User: The target is large ribosomal subunit protein uL22: MLVKASASHLPITPRKVQLVAFAIKHMKPAEAVTVLSYLNKNAASYLMKVIMQAVANAKNNHHLAPESLSFDQIIITKGMTLKRFNAGARGRGKPYQRLRSHVTVILKSRPEDDQPLVGPTPPTPITPIKKSKSKK

The starting antibody Fv, with heavy (HC) and light (LC) chains each numbered sequentially, is: VH: QVQLTESGPGLVAPSQSLSITCTVSGFSLRYYSVHWVRQPPGKGLEWLVVIYDDDEKYYNSALKSRLSISKDNSKSQVFLKMNSLQTDDTAMYYCARDNSMAYWGQGTTLTVSS VL: DIELTQSPATLSVTPGDSVSLSCRASQSVMFVLHWYQQKSHESPRLLIKYILLRQSGIPSRFSGSGSGTDFTLSINSVETEDFGMYFCQQNYGGVGTFGGGTKLEIK

Backbone model:
């Protein structure tokens, strides 16, 4: 069973979020939240909040114990926001870009546990990142 | 209850290949990683390789040319192969679960001797 | 691969002493740093994971600290069962390494 949460237009570059995601992707979500709360980095804080929302969705909407959850995927895509020229740059300034991030956290429950399934086994066949990783 | 059990040949001649199996129970290899670690007699721990739930693999770079790892999720087994064995490959070989390696097998001894 | 250097190599103490064991990485491991205890003829035992998280069943006298490249395992009031080998381990970026170990022995 898959449970997800997303955040869009985060004011942080995808690379910075990807580095944090890489460090946590094999942790339990509750442990990741604890460790990320001790880091003084914006990327850690933004990712922590998305993880906390995904855990809350699993707990509140599906009645899953947080300790039974693991990361299935952390999807980070880029977004772009163009800004106008900075003040004082008349006529000759060029626009600058600030890269933003879209982050989706997908959690899975362990299938050895008895789960109320309502359809096919979605954690394996519909996981987009696993589909791209399996092309070798 | 999480268990990992290593099984291997015990004694192997130099230049031959090692094949060791980690058989797991109490969890699925579809959701957990397994590491291999060795310890020569009287020495420290040496990390060898990991296989993740999505089949992603990382190797100790000094041993990479001689190591391979695979798994069979349906049999709950992880397979370590090491080629071109030498006497300094004599060690206790462990498998362990999780990136933090919270669960360890008892280990299996490999002796490489002519 | 990221090298982990543990110091001191041997630490001789009397039960009741408080000690700190050092682990230094050749480059940042962010927070992917774990501590293990190993007694003679036993498998290693996880003590502390991700710098500061104590594994279930580990006494509160064990604690971890540090960041990036410089890490410490602290044992407040060493007990007789604490003597043995201590290893740090990292696997940031996928490729793992162990430190060379610190032997904690009775004075």
């Amino acid at each position: 069973m898959l449970v997800k949460a997303s955040a869009s237009h985060l004011p942080i570059t995808p690379r910075k979020v990807q580095l944090v995601a890489f460090a946590i992707k094999h942790m339990k979500p509750a442990e990741a939240v604890t460790v990320l709360s001790y880091l003084n980095k914006n990327a850690a804080s933004y990712l922590m909040k998305v993880i906390m929302q995904a855990v809350a969705n699993a707990k509140n909407n599906h009645h899953l114990a947080p300790e039974s959850l693991s990361f299935d995927q952390i999807i980070i895509t880029k977004g772009m926001t163009l800004k106008r020229f900075n003040a004082g740059a008349r006529g000759r300034g060029k626009p600058y870009q600030r890269l933003r991030s879209h982050v989706t956290v997908i959690l899975k429950s362990r299938p050895e546990d008895d789960q109320p399934l309502v359809g096919p086994t979605p954690p394996t066949p519909i996981t987009p990142i696993k589909k791209s990783k399996s092309k070798k | 209850q999480v268990q990992l059990t290593e099984s291997g040949p015990g004694l192997v001649a130099p230049s031959q290949s090692l094949s060791i199996t980690c058989t797991v129970s109490g969890f699925s290899l579809r959701y957990y990683s397994v590491h291999w670690v060795r310890q020569p007699p009287g020495k420290g721990l040496e990390w060898l390789v990991v296989i993740y739930d999505d089949d992603e693999k990382y190797y100790n770079s000094a041993l990479k040319s001689r190591l391979s790892i695979s798994k069979d999720n349906s049999k709950s087994q992880v397979f370590l192969k090491m080629n071109s064995l030498q006497t300094d490959d004599t060690a206790m070989y462990y498998c362990a679960r999780d990136n933090s390696m919270a669960y360890w097998g008892q280990g299996t001894t490999l002796t490489v001797s002519s | 691969d990221i090298e982990l250097t543990q110091s001191p190599a041997t630490l001789s103490v009397t039960p009741g002493d408080s000690v700190s064991l050092s682990c230094r990485a050749s480059q940042s491991v962010m927070f992917v740093l774990h501590w293990y205890q190993q007694k003679s003829h036993e498998s290693p035992r996880l003590l502390i994971k991700y710098i500061l998280l104590r594994q279930s069943g580990i006494p509160s006298r064990f604690s971890g600290s540090g960041s990036g490249t410089d890490f410490t395992l602290s044992i407040n009031s060493v007990e007789t069962e604490d003597f043995g080998m201590y290893f740090c381990q990292q696997n940031y970026g996928g490729v793992g390494t162990f430190g060379g170990g610190t032997k904690l022995e009775i004075k």

Advisor: All structures and outcomes here are a model's predictions, untested by experiment.

User: LC M30 rests against target A23. What does M30F do?

Advisor: By the model, binding is about as likely as before. The ring reaches target L19 and V20 as well as A23, but the extra coverage brings no evident benefit. The starting design remains the baseline.

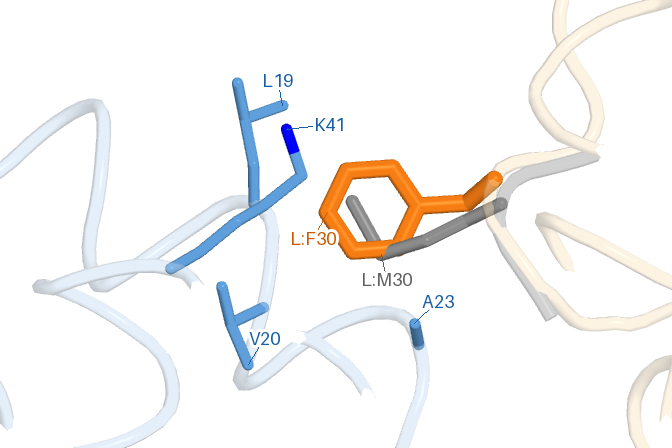
LC M30F near target L19, V20 and A23, with the old side chain gray, the new one orange and target residues blue. Throughout, dashed lines are the polar contacts of just the one model drawn; the text follows the consensus of the predictions, so the two can differ.

User: LC V32 also contacts target A23. What about V32T?

Advisor: The predicted chance of binding holds steady, so valine stays. Threonine only grazes A23, while HC Y31 and HC Y58 gain hydrogen bonds to the target, possibly offsetting the looser fit.

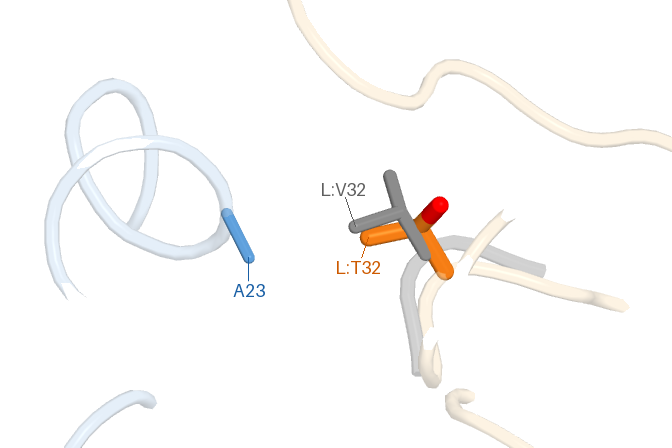
LC V32T beside target A23.

User: LC K49 forms a salt bridge with target E31, and LC L53 lies against target T34 and V35. How does K49Q/L53V fare?

Advisor: The model rates it level with the baseline, which stands. Glutamine hardly reaches E31, and valine meets target Y38. The pose shifts, adding contacts at target H26 but breaking the salt bridge from HC D53 to target K108, so gains and losses may cancel.

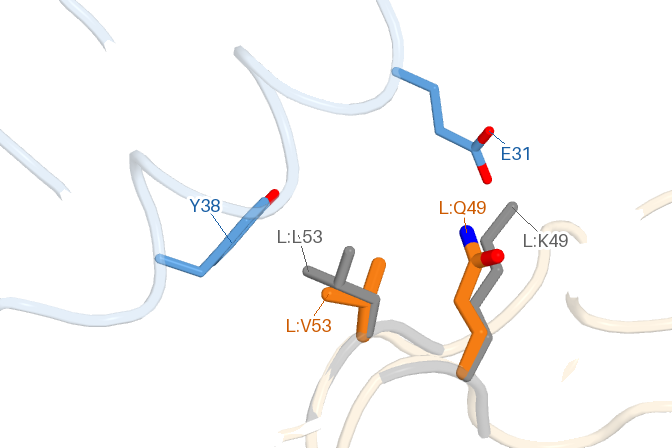
LC K49Q/L53V near target E31 and Y38, with the old binder overlaid on the new pose.

User: LC L52 sits against target Y38. What happens with L52Y?

Advisor: This candidate is more likely to bind, by the model, and becomes the baseline. The tyrosine itself only brushes target L39. However, the binder repositions, bringing HC Y58 against target H26 and LC Y50 against target E31, while LC L53 leaves target T34. The benefit may therefore be indirect.

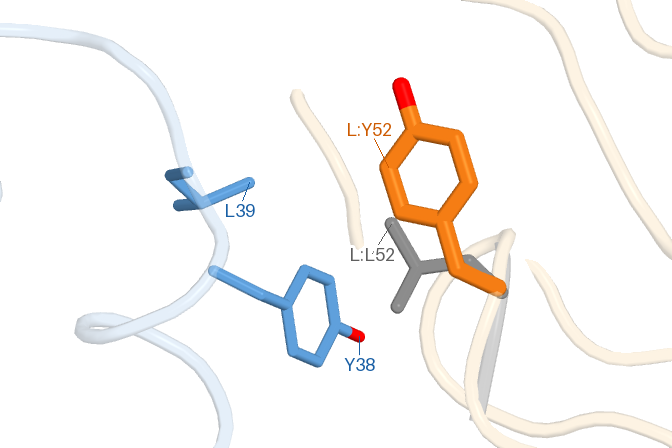
LC L52Y near target Y38 and L39, with the old binder overlaid on the new pose.

User: LC Y50 now touches target M27, E31 and V35. And Y50W?

Advisor: Binding is predicted to be about equally likely, so tyrosine is retained. Tryptophan keeps those neighbors and adds a hydrogen bond to E31. Either aromatic side chain seems able to cover this patch.

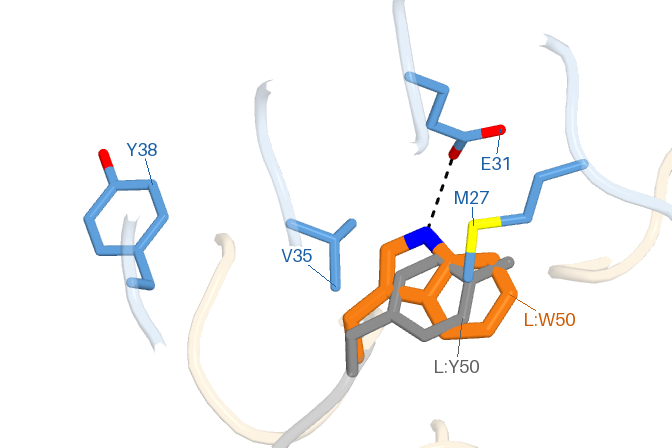
LC Y50W with target M27, E31 and V35.

User: HC D53 only skims target S70 and K108. What does D53E change?

Advisor: It makes little difference to the modelled chance of binding and is not kept. Glutamate offers the same charge with longer reach, yet makes only marginal contact with target K28 and S70.

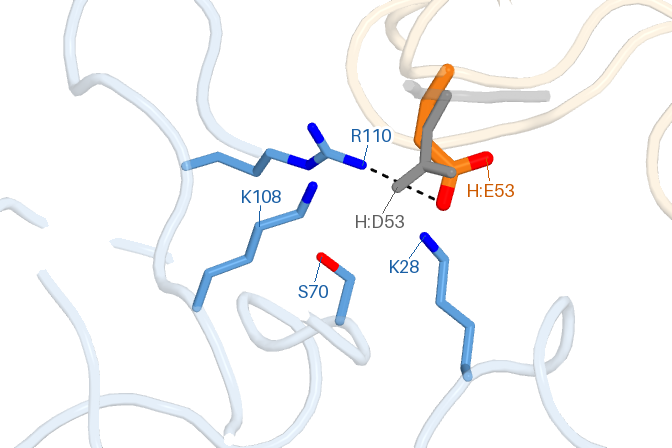
HC D53E near target K28, S70 and K108.

User: LC F31 nestles among target A23, I24, V35, L36 and L39, while LC G94 grazes target H26. What about F31L/G94L?

Advisor: The model finds this candidate less likely to bind, and the baseline stays. In a shifted pose, LC L31 retains only V35 and L39, LC L94 meets target F22, and HC Y58 stops packing against H26. Losing the ring's broad hydrophobic contact is a plausible cause, though the mutations are not separated.

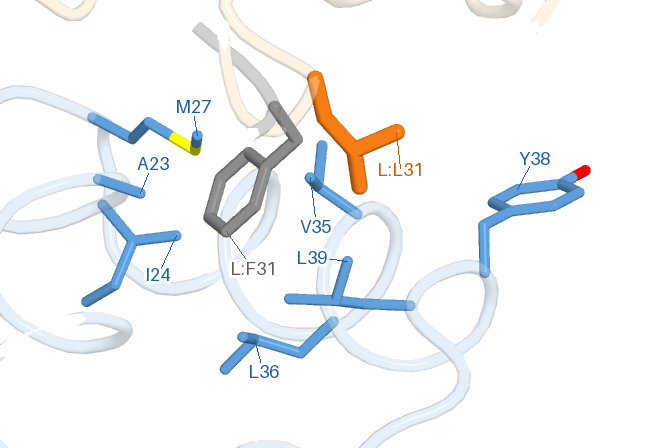
LC F31L among target A23, I24, V35, L36 and L39.

User: HC S33 has no consistent target contact, and HC Y52 leans on target H26. How does S33Q/Y52L do?

Advisor: Binding becomes more likely, by the model, and both mutations join the baseline. Glutamine hydrogen-bonds to the H26 backbone, while leucine preserves the packing there. The pose adjusts so that HC Y31 meets target S68, HC Y32 hydrogen-bonds to target E67, and HC D54 contacts target K108. A longer polar side chain paired with a smaller hydrophobic one may fit better around H26, but neither mutation can be credited alone.

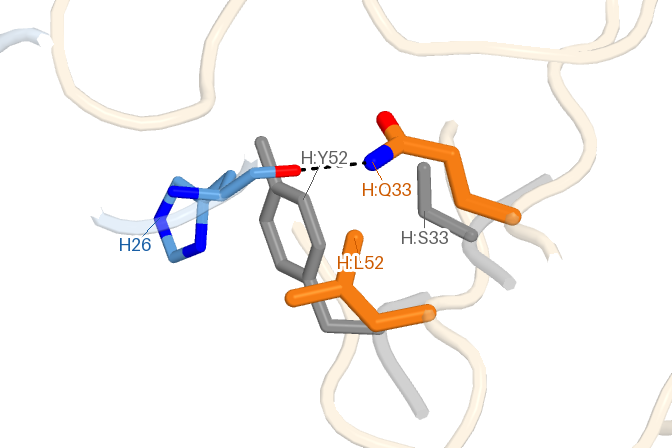
HC S33Q/Y52L around target H26.

User: LC F31 now contacts target A23, I24, M27, V35 and L39. What follows from F31Q?

Advisor: The candidate is predicted to be far less likely to bind, so phenylalanine stays. Glutamine keeps only V35, the pose moves, and the HC contacts with target S68 and E67 just described are lost. A polar amide probably cannot replace a ring on this hydrophobic surface.

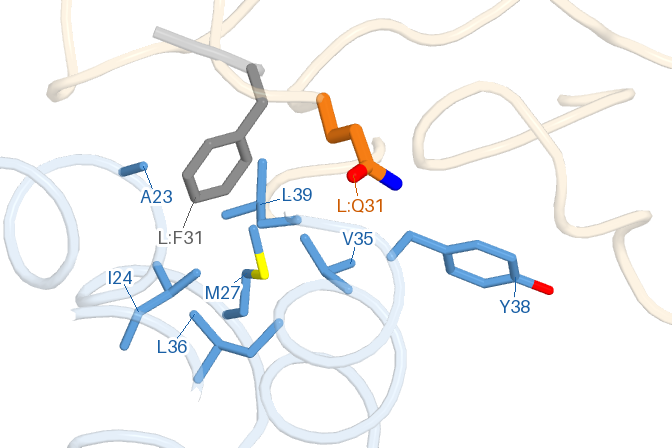
LC F31Q among target A23, I24, M27, V35 and L39.

User: LC M30 now lies along target L19, V20 and A23. What about M30L?

Advisor: The computed likelihood of binding hardly moves, and the baseline is unchanged. Leucine holds L19 and A23. Elsewhere, HC R30 gains a salt bridge with target E112, while LC F31 loses target M27. With phenylalanine also tolerated, LC position 30 seems to accept various hydrophobic shapes.

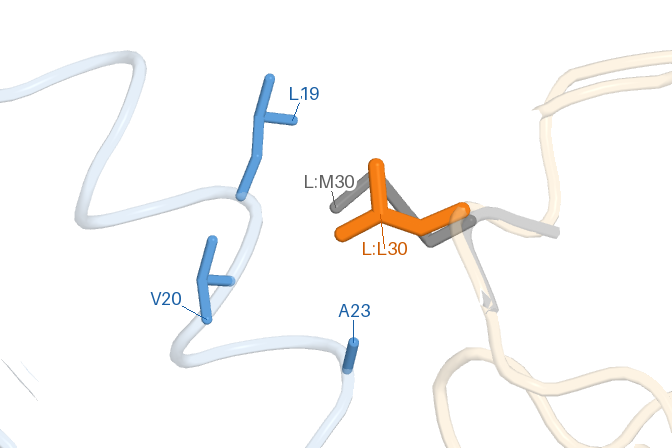
LC M30L beside target L19, V20 and A23.

User: HC R97 has no stable target contact, and LC G94 lightly touches target H26. What does HC R97T/LC G94Y do?

Advisor: By the model, binding is far less likely, and the pair is dropped. Threonine makes no lasting contact either, while tyrosine presses against target K25 and H26. The binder shifts, HC L52 loses H26, and HC Y32 trades its bond to target E67 for contacts with target K28 and L117. Tyrosine may crowd the H26 site, or arginine may have supported the HC loop; this candidate cannot distinguish the two.

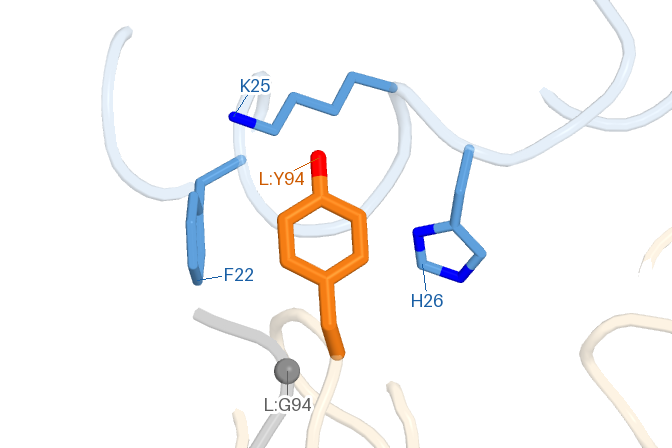
LC G94Y near target F22, K25 and H26.

User: LC Y92 covers target F22 and A23. How about Y92D?

Advisor: That leaves the binder far less likely to bind in the model, so tyrosine remains. Aspartate finds no steady partner, and the altered pose loses HC contacts with target H26, E67 and K108. A short, charged side chain is probably a poor match for this nonpolar stretch of helix.

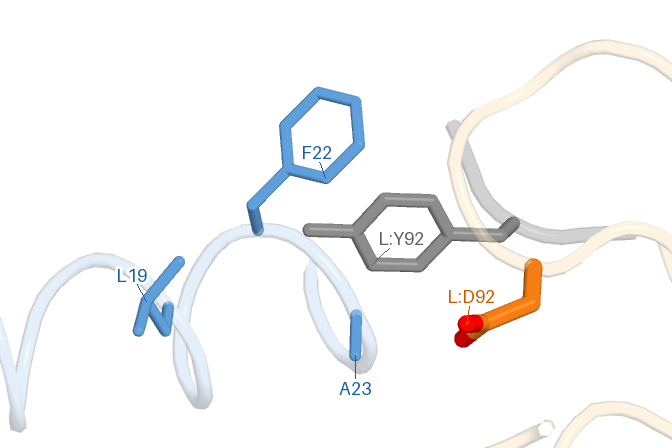
LC Y92D near target F22 and A23.

User: LC G94 sits just within reach of target H26. What happens with G94D?

Advisor: The model sees binding as about equally likely, and glycine is kept. Aspartate forms a salt bridge with target K25 and a hydrogen bond to H26. Meanwhile, HC Y58 loses its own hydrogen bond to H26 and LC K49 its salt bridge with target E31, suggesting an exchange of polar contacts without net gain.

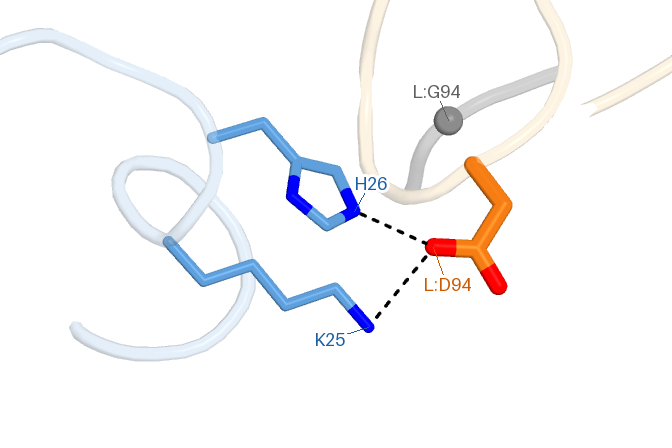
LC G94D beside target K25 and H26.

User: HC S100 makes glancing contact with target E31. And S100L?

Advisor: This candidate is less likely to bind, according to the model, and is set aside. Leucine still only skims E31. HC N99 gains a hydrogen bond there, but HC bonds to target E67 and S70 disappear. The local contacts do not explain the decline.

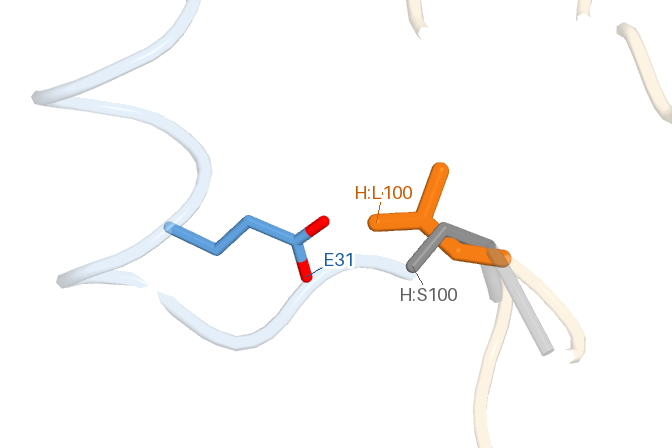
HC S100L beside target E31.

User: Which design comes out best overall?

Advisor: The baseline carrying LC L52Y and HC S33Q/Y52L. By the model, it is far more likely to bind than the start, and its interface is confidently predicted.

Its sequence is: VH: QVQLTESGPGLVAPSQSLSITCTVSGFSLRYYQVHWVRQPPGKGLEWLVVILDDDEKYYNSALKSRLSISKDNSKSQVFLKMNSLQTDDTAMYYCARDNSMAYWGQGTTLTVSS VL: DIELTQSPATLSVTPGDSVSLSCRASQSVMFVLHWYQQKSHESPRLLIKYIYLRQSGIPSRFSGSGSGTDFTLSINSVETEDFGMYFCQQNYGGVGTFGGGTKLEIK

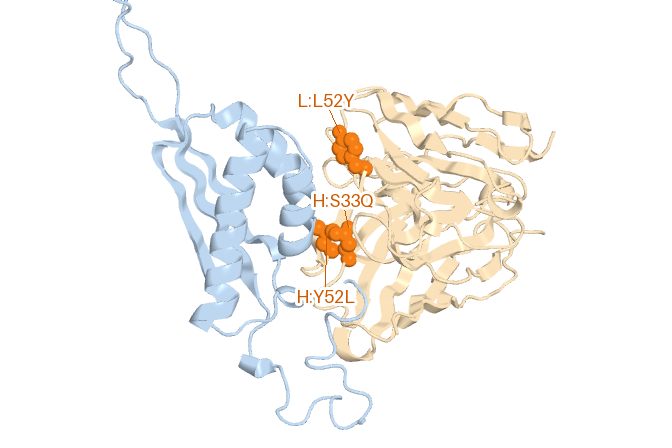
The final complex, with the target pale blue, the binder pale orange, and LC L52Y and HC S33Q/Y52L as orange spheres.

User: What does this target want from a binder?

Advisor: The predictions favor aromatic rings on the target's hydrophobic helices, most clearly LC F31 over A23, I24, M27, V35 and L39, and LC Y92 over F22 and A23. Nearby, LC position 30 accepts methionine, leucine or phenylalanine, and LC position 50 tyrosine or tryptophan. LC Y52 is favored too, perhaps through its effect on the pose.

Around target H26, they favor HC Q33 and HC L52 together, combining a backbone hydrogen bond with packing, alongside HC Y58. Polar links complete the modelled interface: HC Y32 to target E67, HC D54 to target K108, and LC K49 to target E31.

They disfavor replacing the rings at LC positions 31 and 92 with smaller polar side chains, and placing leucine at HC position 100. Bulky residues at LC position 94 are suspect, though seen only alongside other mutations. An added hydrogen bond or salt bridge need not improve predicted binding, especially when existing ones are lost.